# Reading a minibinder's interface with a DUF4393 protein

Target, a DUF4393 domain-containing protein from Lactobacillaceae (possibly one domain of it): MDNSNDKLHGKDYAWLAVEAAVASVPTFGPALQTAYFGAKNEKRFKRIEEFYNHLSEEVEKVKTQLTSSDEINQYSEQISQYMEKVNNIIESDPTLAKRSMLHNGFLNILKSPSKIDWEQEQYFTSIVPQIDLTDIKLLLGTQKLEPDKWIQIEDVVTFFDTQLDKFYLIGLCERLTNFGLFEKRFGSINMQSSGTVIDTYYRLTDLGRNFLTFTMEPPIAKNQNTNN

Starting minibinder: SDAYRVVLKLFARNLAAGITKYAVEELEAGGDGDEIYKKLKKGLKELLKEYKKNNDNPEDIKEIEELIEKHLEFLQKAIEEKRRRQ

Predicted complex (target, then binder):
Amino acid sequence: MDNSNDKLHGKDYAWLAVEAAVASVPTFGPALQTAYFGAKNEKRFKRIEEFYNHLSEEVEKVKTQLTSSDEINQYSEQISQYMEKVNNIIESDPTLAKRSMLHNGFLNILKSPSKIDWEQEQYFTSIVPQIDLTDIKLLLGTQKLEPDKWIQIEDVVTFFDTQLDKFYLIGLCERLTNFGLFEKRFGSINMQSSGTVIDTYYRLTDLGRNFLTFTMEPPIAKNQNTNN
Amino acid sequence: SDAYRVVLKLFARNLAAGITKYAVEELEAGGDGDEIYKKLKKGLKELLKEYKKNNDNPEDIKEIEELIEKHLEFLQKAIEEKRRRQ
């Protein structure tokens, strides 16, 4: 029996939605277009413009949740270093999911830069270019499980609406383990006529939960009561 | 708010640096230094114009103006050094 709570839904990725219709917030696009330095840079300019226009809109929506201007100034070097890394990623990578992860990280930084573990932030930003949509779905699926639950590949298969190759999913779990986002343990060793089978279990680490918090759990504008 | 104003200043500073980086890349690729300088100056002035629409704090505006002058000076020195190597 299919249980919608056991599978990822479109609403589980709502924050990944395309931000193509950038709002009416101020834009820096004229400056970038005026400094046009060749046709090959036009797509780079568009991505940067769209990113910062969208980010400006998101910052306005949550401005009551931002830290003080003094604290932002105190961390301005770390924030600028993050911005430089973001620019480098989005210049060369059109993936909207990665853009959304970097937006969310930005908002979390601006909310509480003193609570950011900046060594972890540097690591997280370094692996964002290597994370694709399937990795994101896997992480979100694992996050929705009971805390500390160990899963096997058979469980992972159920996270996706589309039948994905089992060895591909094993590869993803092993890659997330290599990043430190998953941890692995071995279970029973089973003998079969064709060889030995070792049950392998995976679980989200504390580092993996911090990665999800940073990249996927941004501050959200409080529900404004418009239905009086 | 003051925090939002500081964030917009950080955005403007980051974009100014990015535009200047693109100008330097074009210069290293063999572009005409005088044309690149003219375009950078115009682009940075447009950035300042847009920034002023959202922030009328005179100290912040002066900071961005000074940053623009530093970027233009940096590019001019890069142009002069490239001409010396040729």

The site combines nonpolar target residues, including Phe28, Phe37, Phe45, Val59 and Met83, with polar Tyr52 and Asn87 and charged Arg44 and Glu91. The binder meets it mainly with helix 1, supported by helix 2. All structures and binding outcomes here come from computation, not experiment.

Each round edits the parent, the best binder so far, which stays unchanged unless an improvement is predicted.

## Along helix 1

Round 1. What do D2A, L10R, N14M and E50V do? Binder Asp2 grazes target Ser69, Leu10 meets Ile79 and Glu50 meets Phe28. Binder Asn14 hydrogen-bonds to target Tyr52 and Asn87.

Prediction: The edits are predicted to impair binding, and the variant cannot be placed reliably. Charge beside a nonpolar residue and the loss of hydrogen-bonding groups are both plausible causes.

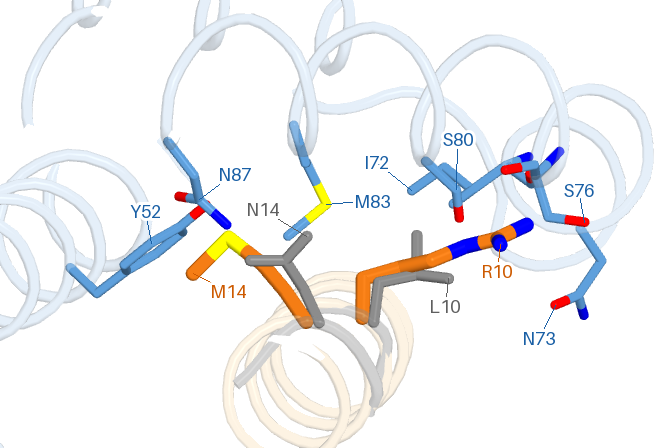
L10R and N14M, overlaid on the parent's pose near target Tyr52, Met83 and Asn87, with old side chains gray, new ones orange and target residues blue. These views use one predicted model apiece and draw its polar contacts as dashes; the text counts only contacts that most of the models share.

Round 2. How do A3I, Y4E, V6I and N14F fare? Binder Ala3 touches target Leu66, Tyr4 touches Val59 and Glu60, and Val6 touches Ser69 and Ile72. Asn14 makes its hydrogen bonds.

Prediction: The predicted effect is negative. Both isoleucines keep the old contacts, but Glu4 faces target Glu60, and Phe14 rests on Ile48, Met83 and Asn87 without hydrogen bonding. Repulsion and unsatisfied polar groups may both contribute.

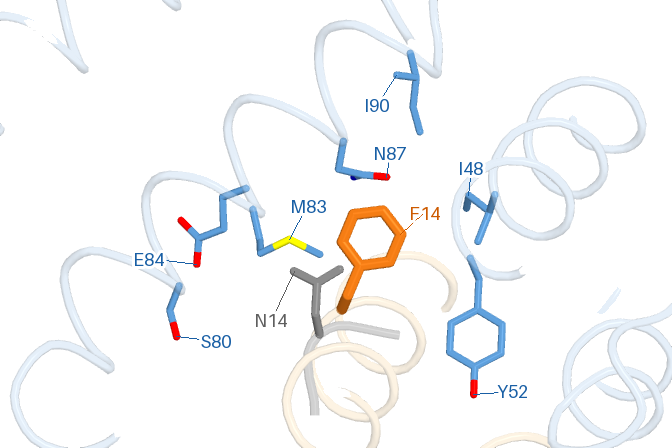
N14F beside target Ile48, Tyr52, Met83 and Asn87.

Round 3. What follows from Y4K, Y22Q and L47V? Binder Tyr22 lies against target Phe37, Arg44, Phe45 and Glu91, hydrogen-bonding to the last. Tyr4 covers target Val59 and Glu60, and Leu47 meets Phe28.

Prediction: The set is predicted to diminish binding sharply, leaving no dependable pose. Removing two rings and shortening a leucine probably sacrifices too much nonpolar surface.

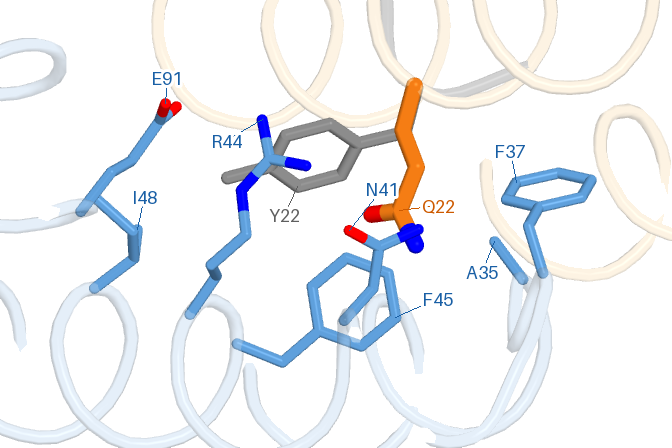
Y22Q, overlaid on the parent's pose, among target Phe37, Arg44, Phe45 and Glu91.

Round 4. What about D2I, L15K and K21E? Binder Asp2 skims target Ser69, and Leu15 contacts Phe28 and Tyr52. Binder Lys21, though near target Arg44, forms a salt bridge with Glu91 and a hydrogen bond with Asn88.

Prediction: The predicted effect is strongly negative, and the binder's position is uncertain. Lys15 would put charge into an aromatic patch, while Glu21 could repel target Glu91.

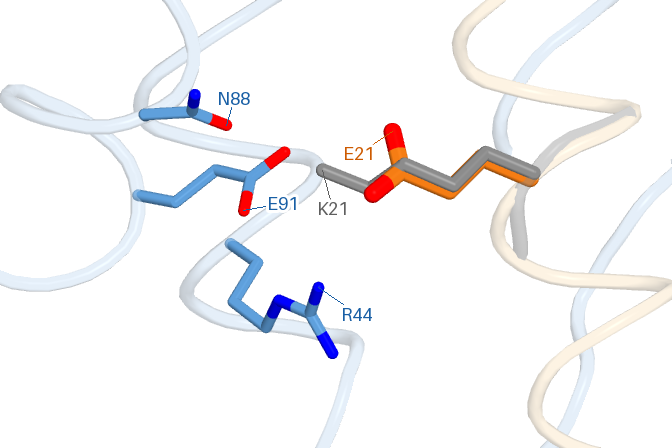
K21E, overlaid on the parent's pose, near target Arg44, Asn88 and Glu91.

Round 5. How does the parent respond to L8E, L10A and E25D? Binder Leu8 brushes target Ser56, Leu10 meets Ile79, and Glu25 pairs with Arg44.

Prediction: These edits are predicted to impair binding severely, and no trustworthy pose emerges. The shorter side chains at 10 and 25 may miss their partners, and Glu8 adds charge at the interface's edge.

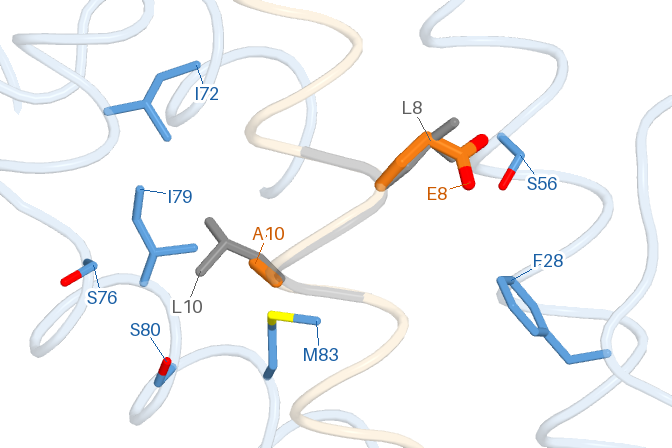
L10A and L8E, overlaid on the parent's pose, with target Phe28, Ser56, Ile79 and Met83.

Round 6. What do V6A, F11W and Y22M bring? Binder Phe11 sits among target Tyr52, Leu55, Ser56, Met83 and Phe106. Val6 touches target Ser69 and Ile72, and Tyr22 spans Phe37, Arg44, Phe45 and Glu91.

Prediction: Together they are predicted to diminish binding. Ala6 keeps its partners, Trp11 trades target Met83 and Phe106 for Val59, and Met22 retains only Phe45. Tryptophan may be too bulky, and methionine a poor substitute for the ring at 22.

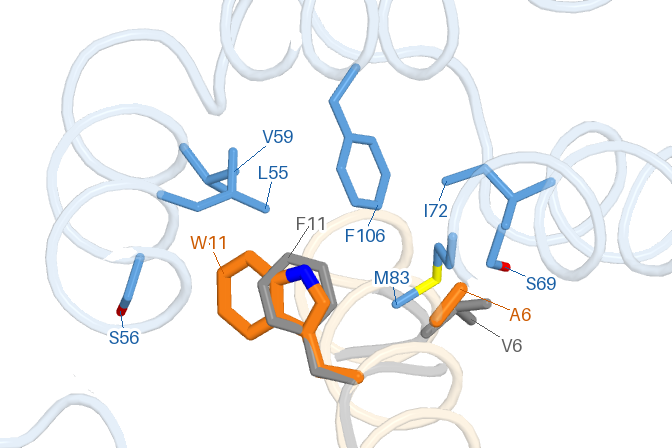
F11W and V6A with target Leu55, Val59, Ile72, Met83 and Phe106.

Round 7. What does L10A do alone, at the binder's contact with target Ile79?

Prediction: It is predicted to impair binding. Ala10 touches target Met83 instead, and neighboring binder Phe11 loses Leu55 and Ser56. Leucine's bulk probably helps seat the helix.

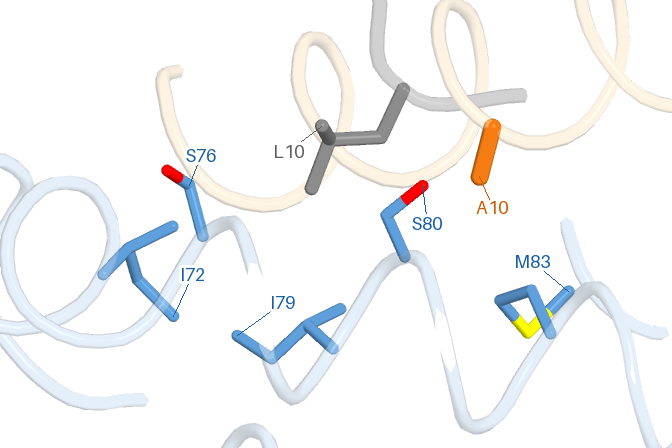
L10A near target Ile72, Ile79 and Met83.

## Helix 2 and the charged patch

Round 8. What happens with K42Y, where helix 2 leans on target Thr34?

Prediction: Predicted binding is essentially unchanged, so the parent stays. Tyr42 also touches target Thr34, suggesting that this peripheral contact accepts either long side chain.

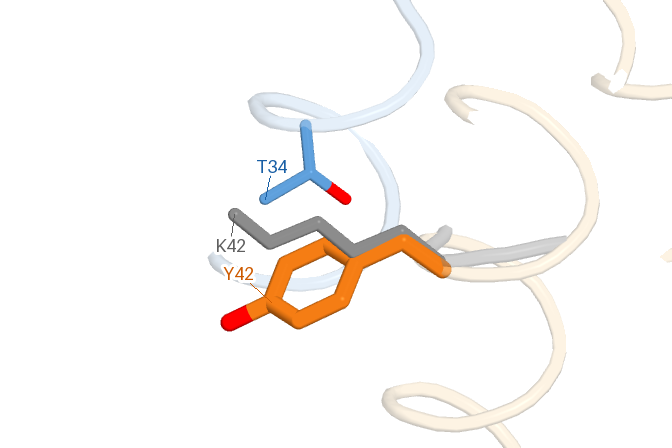
K42Y beside target Thr34.

Round 9. How do V6I, N14F and E25I fare? Binder Val6 meets target Ser69 and Ile72, Asn14 bonds to Tyr52 and Asn87, and Glu25 pairs with Arg44.

Prediction: The predicted effect is negative. Ile6 keeps its contacts, Phe14 merely rests against target Met83 and Asn87, and Ile25 finds no lasting partner. Losing both the hydrogen bonds and the salt bridge is the likely cost.

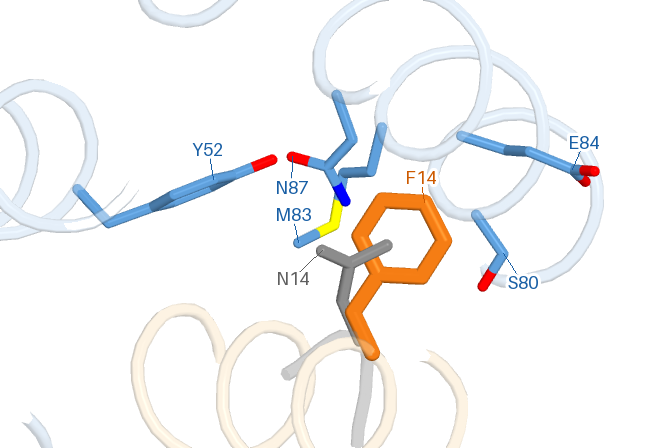
N14F near target Tyr52, Met83 and Asn87.

Round 10. What does K21D do, given binder Lys21's bonds to target Asn88 and Glu91 and its proximity to Arg44?

Prediction: This edit is predicted to diminish binding. Asp21 holds no consistent contact, so lysine's bonds apparently outweigh any repulsion from target Arg44.

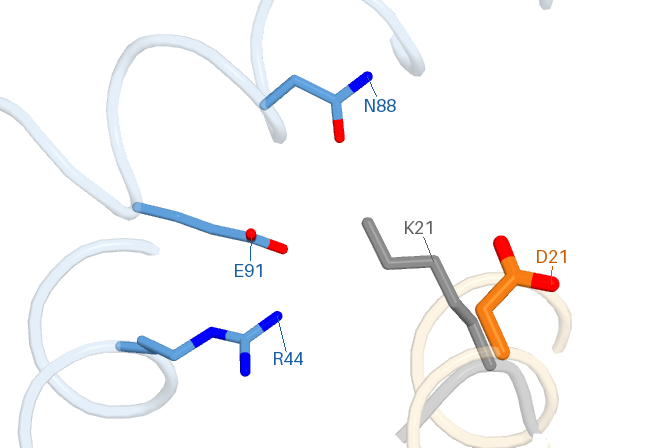
K21D with target Arg44, Asn88 and Glu91.

Round 11. What comes of V7M, E25P and I36V? Binder Val7 touches target Val59 and Leu110, Glu25 pairs with Arg44, and Ile36 meets Phe37.

Prediction: The trio is predicted to impair binding. Met7 keeps valine's partners, Val36 hardly reaches target Phe37, and Pro25 loses the salt bridge. Proline may also distort the helix.

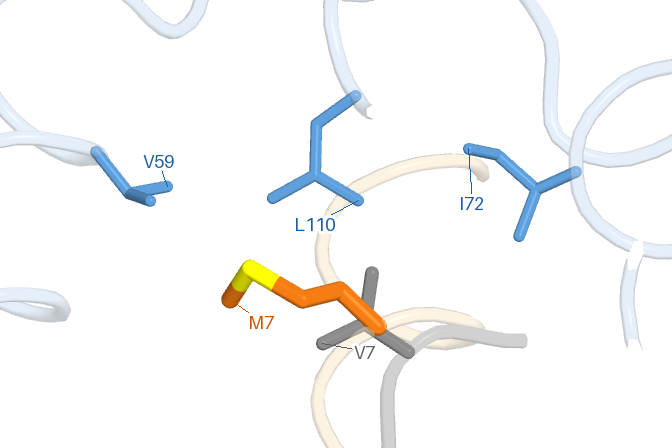
V7M near target Val59, Ile72 and Leu110.

## Around target Phe37, Ile48 and Tyr52

Round 12. What does Y22F do? It removes a hydroxyl from the binder residue that contacts target Phe37, Arg44 and Phe45 and hydrogen-bonds to Glu91.

Prediction: It is predicted to improve binding, and the variant becomes the parent. Phe22 gives up the hydrogen bond but keeps target Arg44, Phe45 and Glu91 and adds Ile48. The plain ring probably settles better into this partly nonpolar pocket.

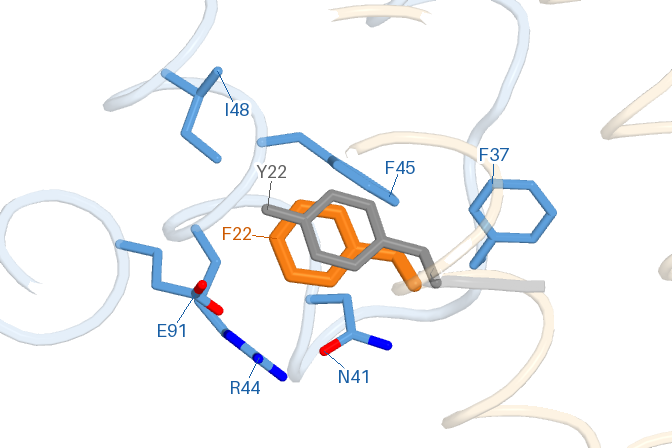
Y22F among target Arg44, Phe45, Ile48 and Glu91.

Round 13. What about I19A, E26K and L47I? Binder Ile19 touches target Leu32 and Phe37, Glu26 touches Phe37, and Leu47 touches Phe28.

Prediction: The predicted effect is negative. Lys26 stays on target Phe37, but Ala19 shifts to Ala35 and Ile47 to Ala31. Binder Phe22 also loses target Arg44 and Ile48, so looser nonpolar packing may be responsible.

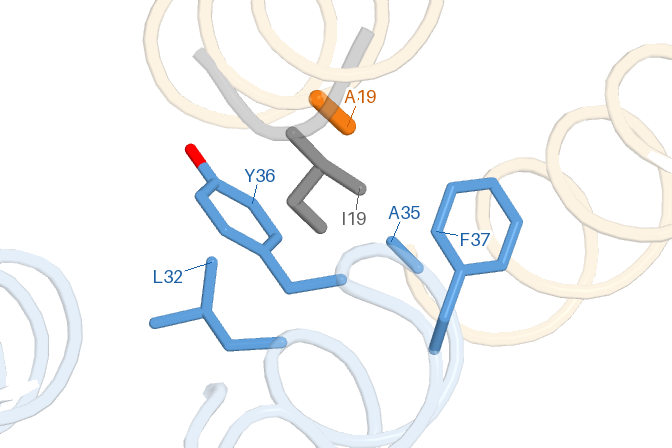
I19A near target Leu32, Ala35 and Phe37.

Round 14. How do F11M, N14S, G18V and E26Y fare? Binder Phe11 contacts a broad pocket including target Tyr52, Leu55, Met83 and Phe106. Asn14 bonds to target Tyr52 and Asn87, Gly18 has no stable partner, and Glu26 meets Phe37.

Prediction: The combination is predicted to boost binding, and all four edits carry forward. Met11 keeps target Tyr52, Leu55, Ser56 and Met83, Ser14 preserves both hydrogen bonds, Val18 reaches Ile48 and Asn87, and Tyr26 lies against Phe37. Filling the space at 18 while keeping the polar bonds may help, though no edit can be credited alone.

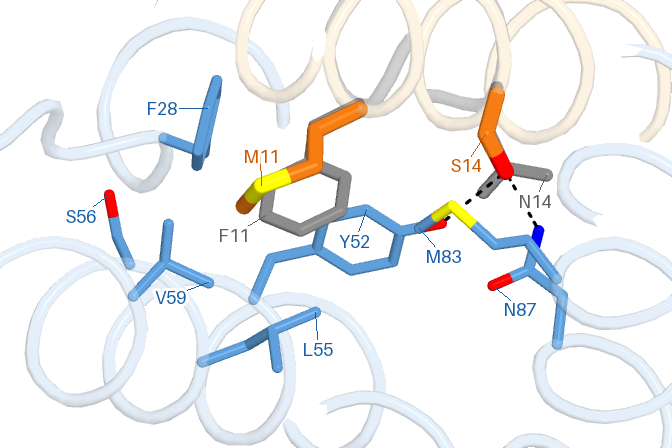
F11M and N14S with target Tyr52, Leu55, Met83 and Asn87.

## The periphery and the Val59 patch

Round 15. What do R13K, Y51H and A78L do? These binder positions, in helices 1, 2 and 3 respectively, make no sustained target contact.

Prediction: They are predicted to improve binding and join the parent. The new residues do not engage the target either, and binder Phe22 loses a contact with target Phe37. The contacts leave this gain unexplained.

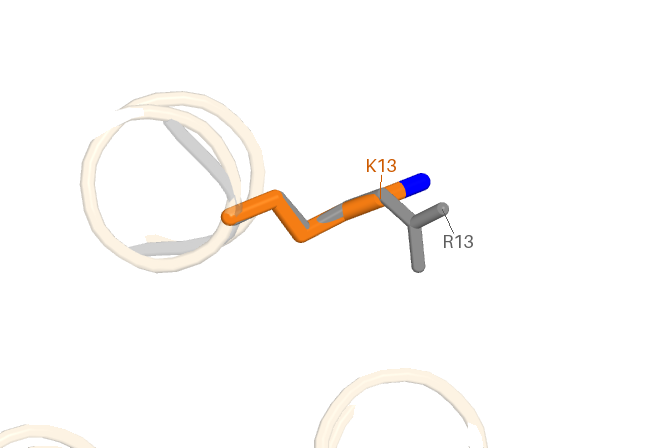
R13K, with no target residue near enough to draw.

Round 16. What does V7L do, where binder Val7 nestles against target Val59, Phe106 and Leu110?

Prediction: The edit is predicted to diminish binding. Leu7 keeps the same partners, so the contacts offer no clear reason. Like methionine earlier, it may be too long for the space.

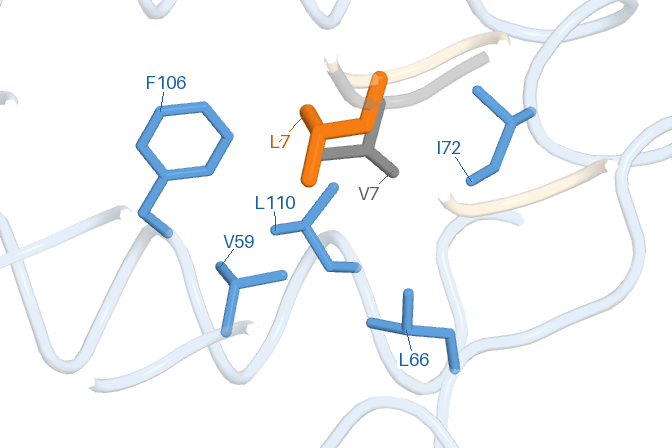
V7L among target Val59, Phe106 and Leu110.

## What this target wants

The best design comes from round 15 and carries F11M, R13K, N14S, G18V, Y22F, E26Y, Y51H and A78L. It is predicted to bind far better than the start, with a confidently modelled interface.

Final sequence: SDAYRVVLKLMAKSLAAVITKFAVEYLEAGGDGDEIYKKLKKGLKELLKEHKKNNDNPEDIKEIEELIEKHLEFLQKLIEEKRRRQ

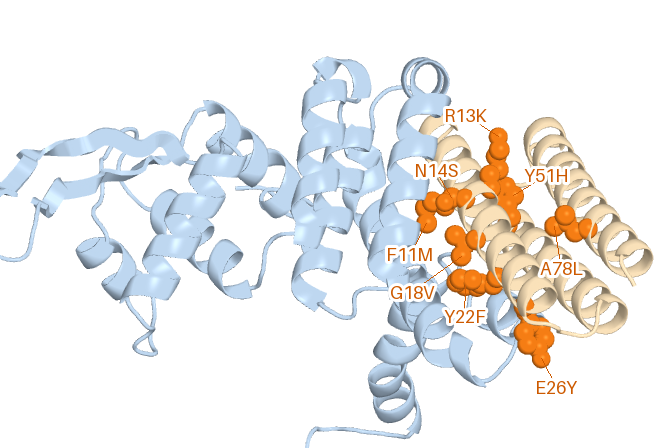
The final complex, with the target pale blue, the binder pale orange and side chains that differ from the start as orange spheres.

The predictions favor a nonpolar face on binder helix 1. Single edits support compact valine at 7 against target Val59, Phe106 and Leu110, leucine at 10 against Ile79, and phenylalanine at 22 against Phe45 and Ile48. Grouped edits suggest, less firmly, methionine at 11, leucine at 15, valine at 18, isoleucine at 19 and tyrosine at 26, with Leu47 of helix 2 covering target Phe28.

Among polar binder residues, the predictions favor Lys21 for target Asn88 and Glu91. More tentatively, they favor a small hydrogen-bonding side chain at 14 for target Tyr52 and Asn87, and Glu25 for Arg44. Position 42 accepts lysine or tyrosine.

The predictions argue against lengthening position 7, shrinking 10 or making 21 acidic. Charge at 4, 10 or 15, a large nonpolar residue at 14 and removal of the ring at 22 also look unfavorable, though each appears only alongside other edits.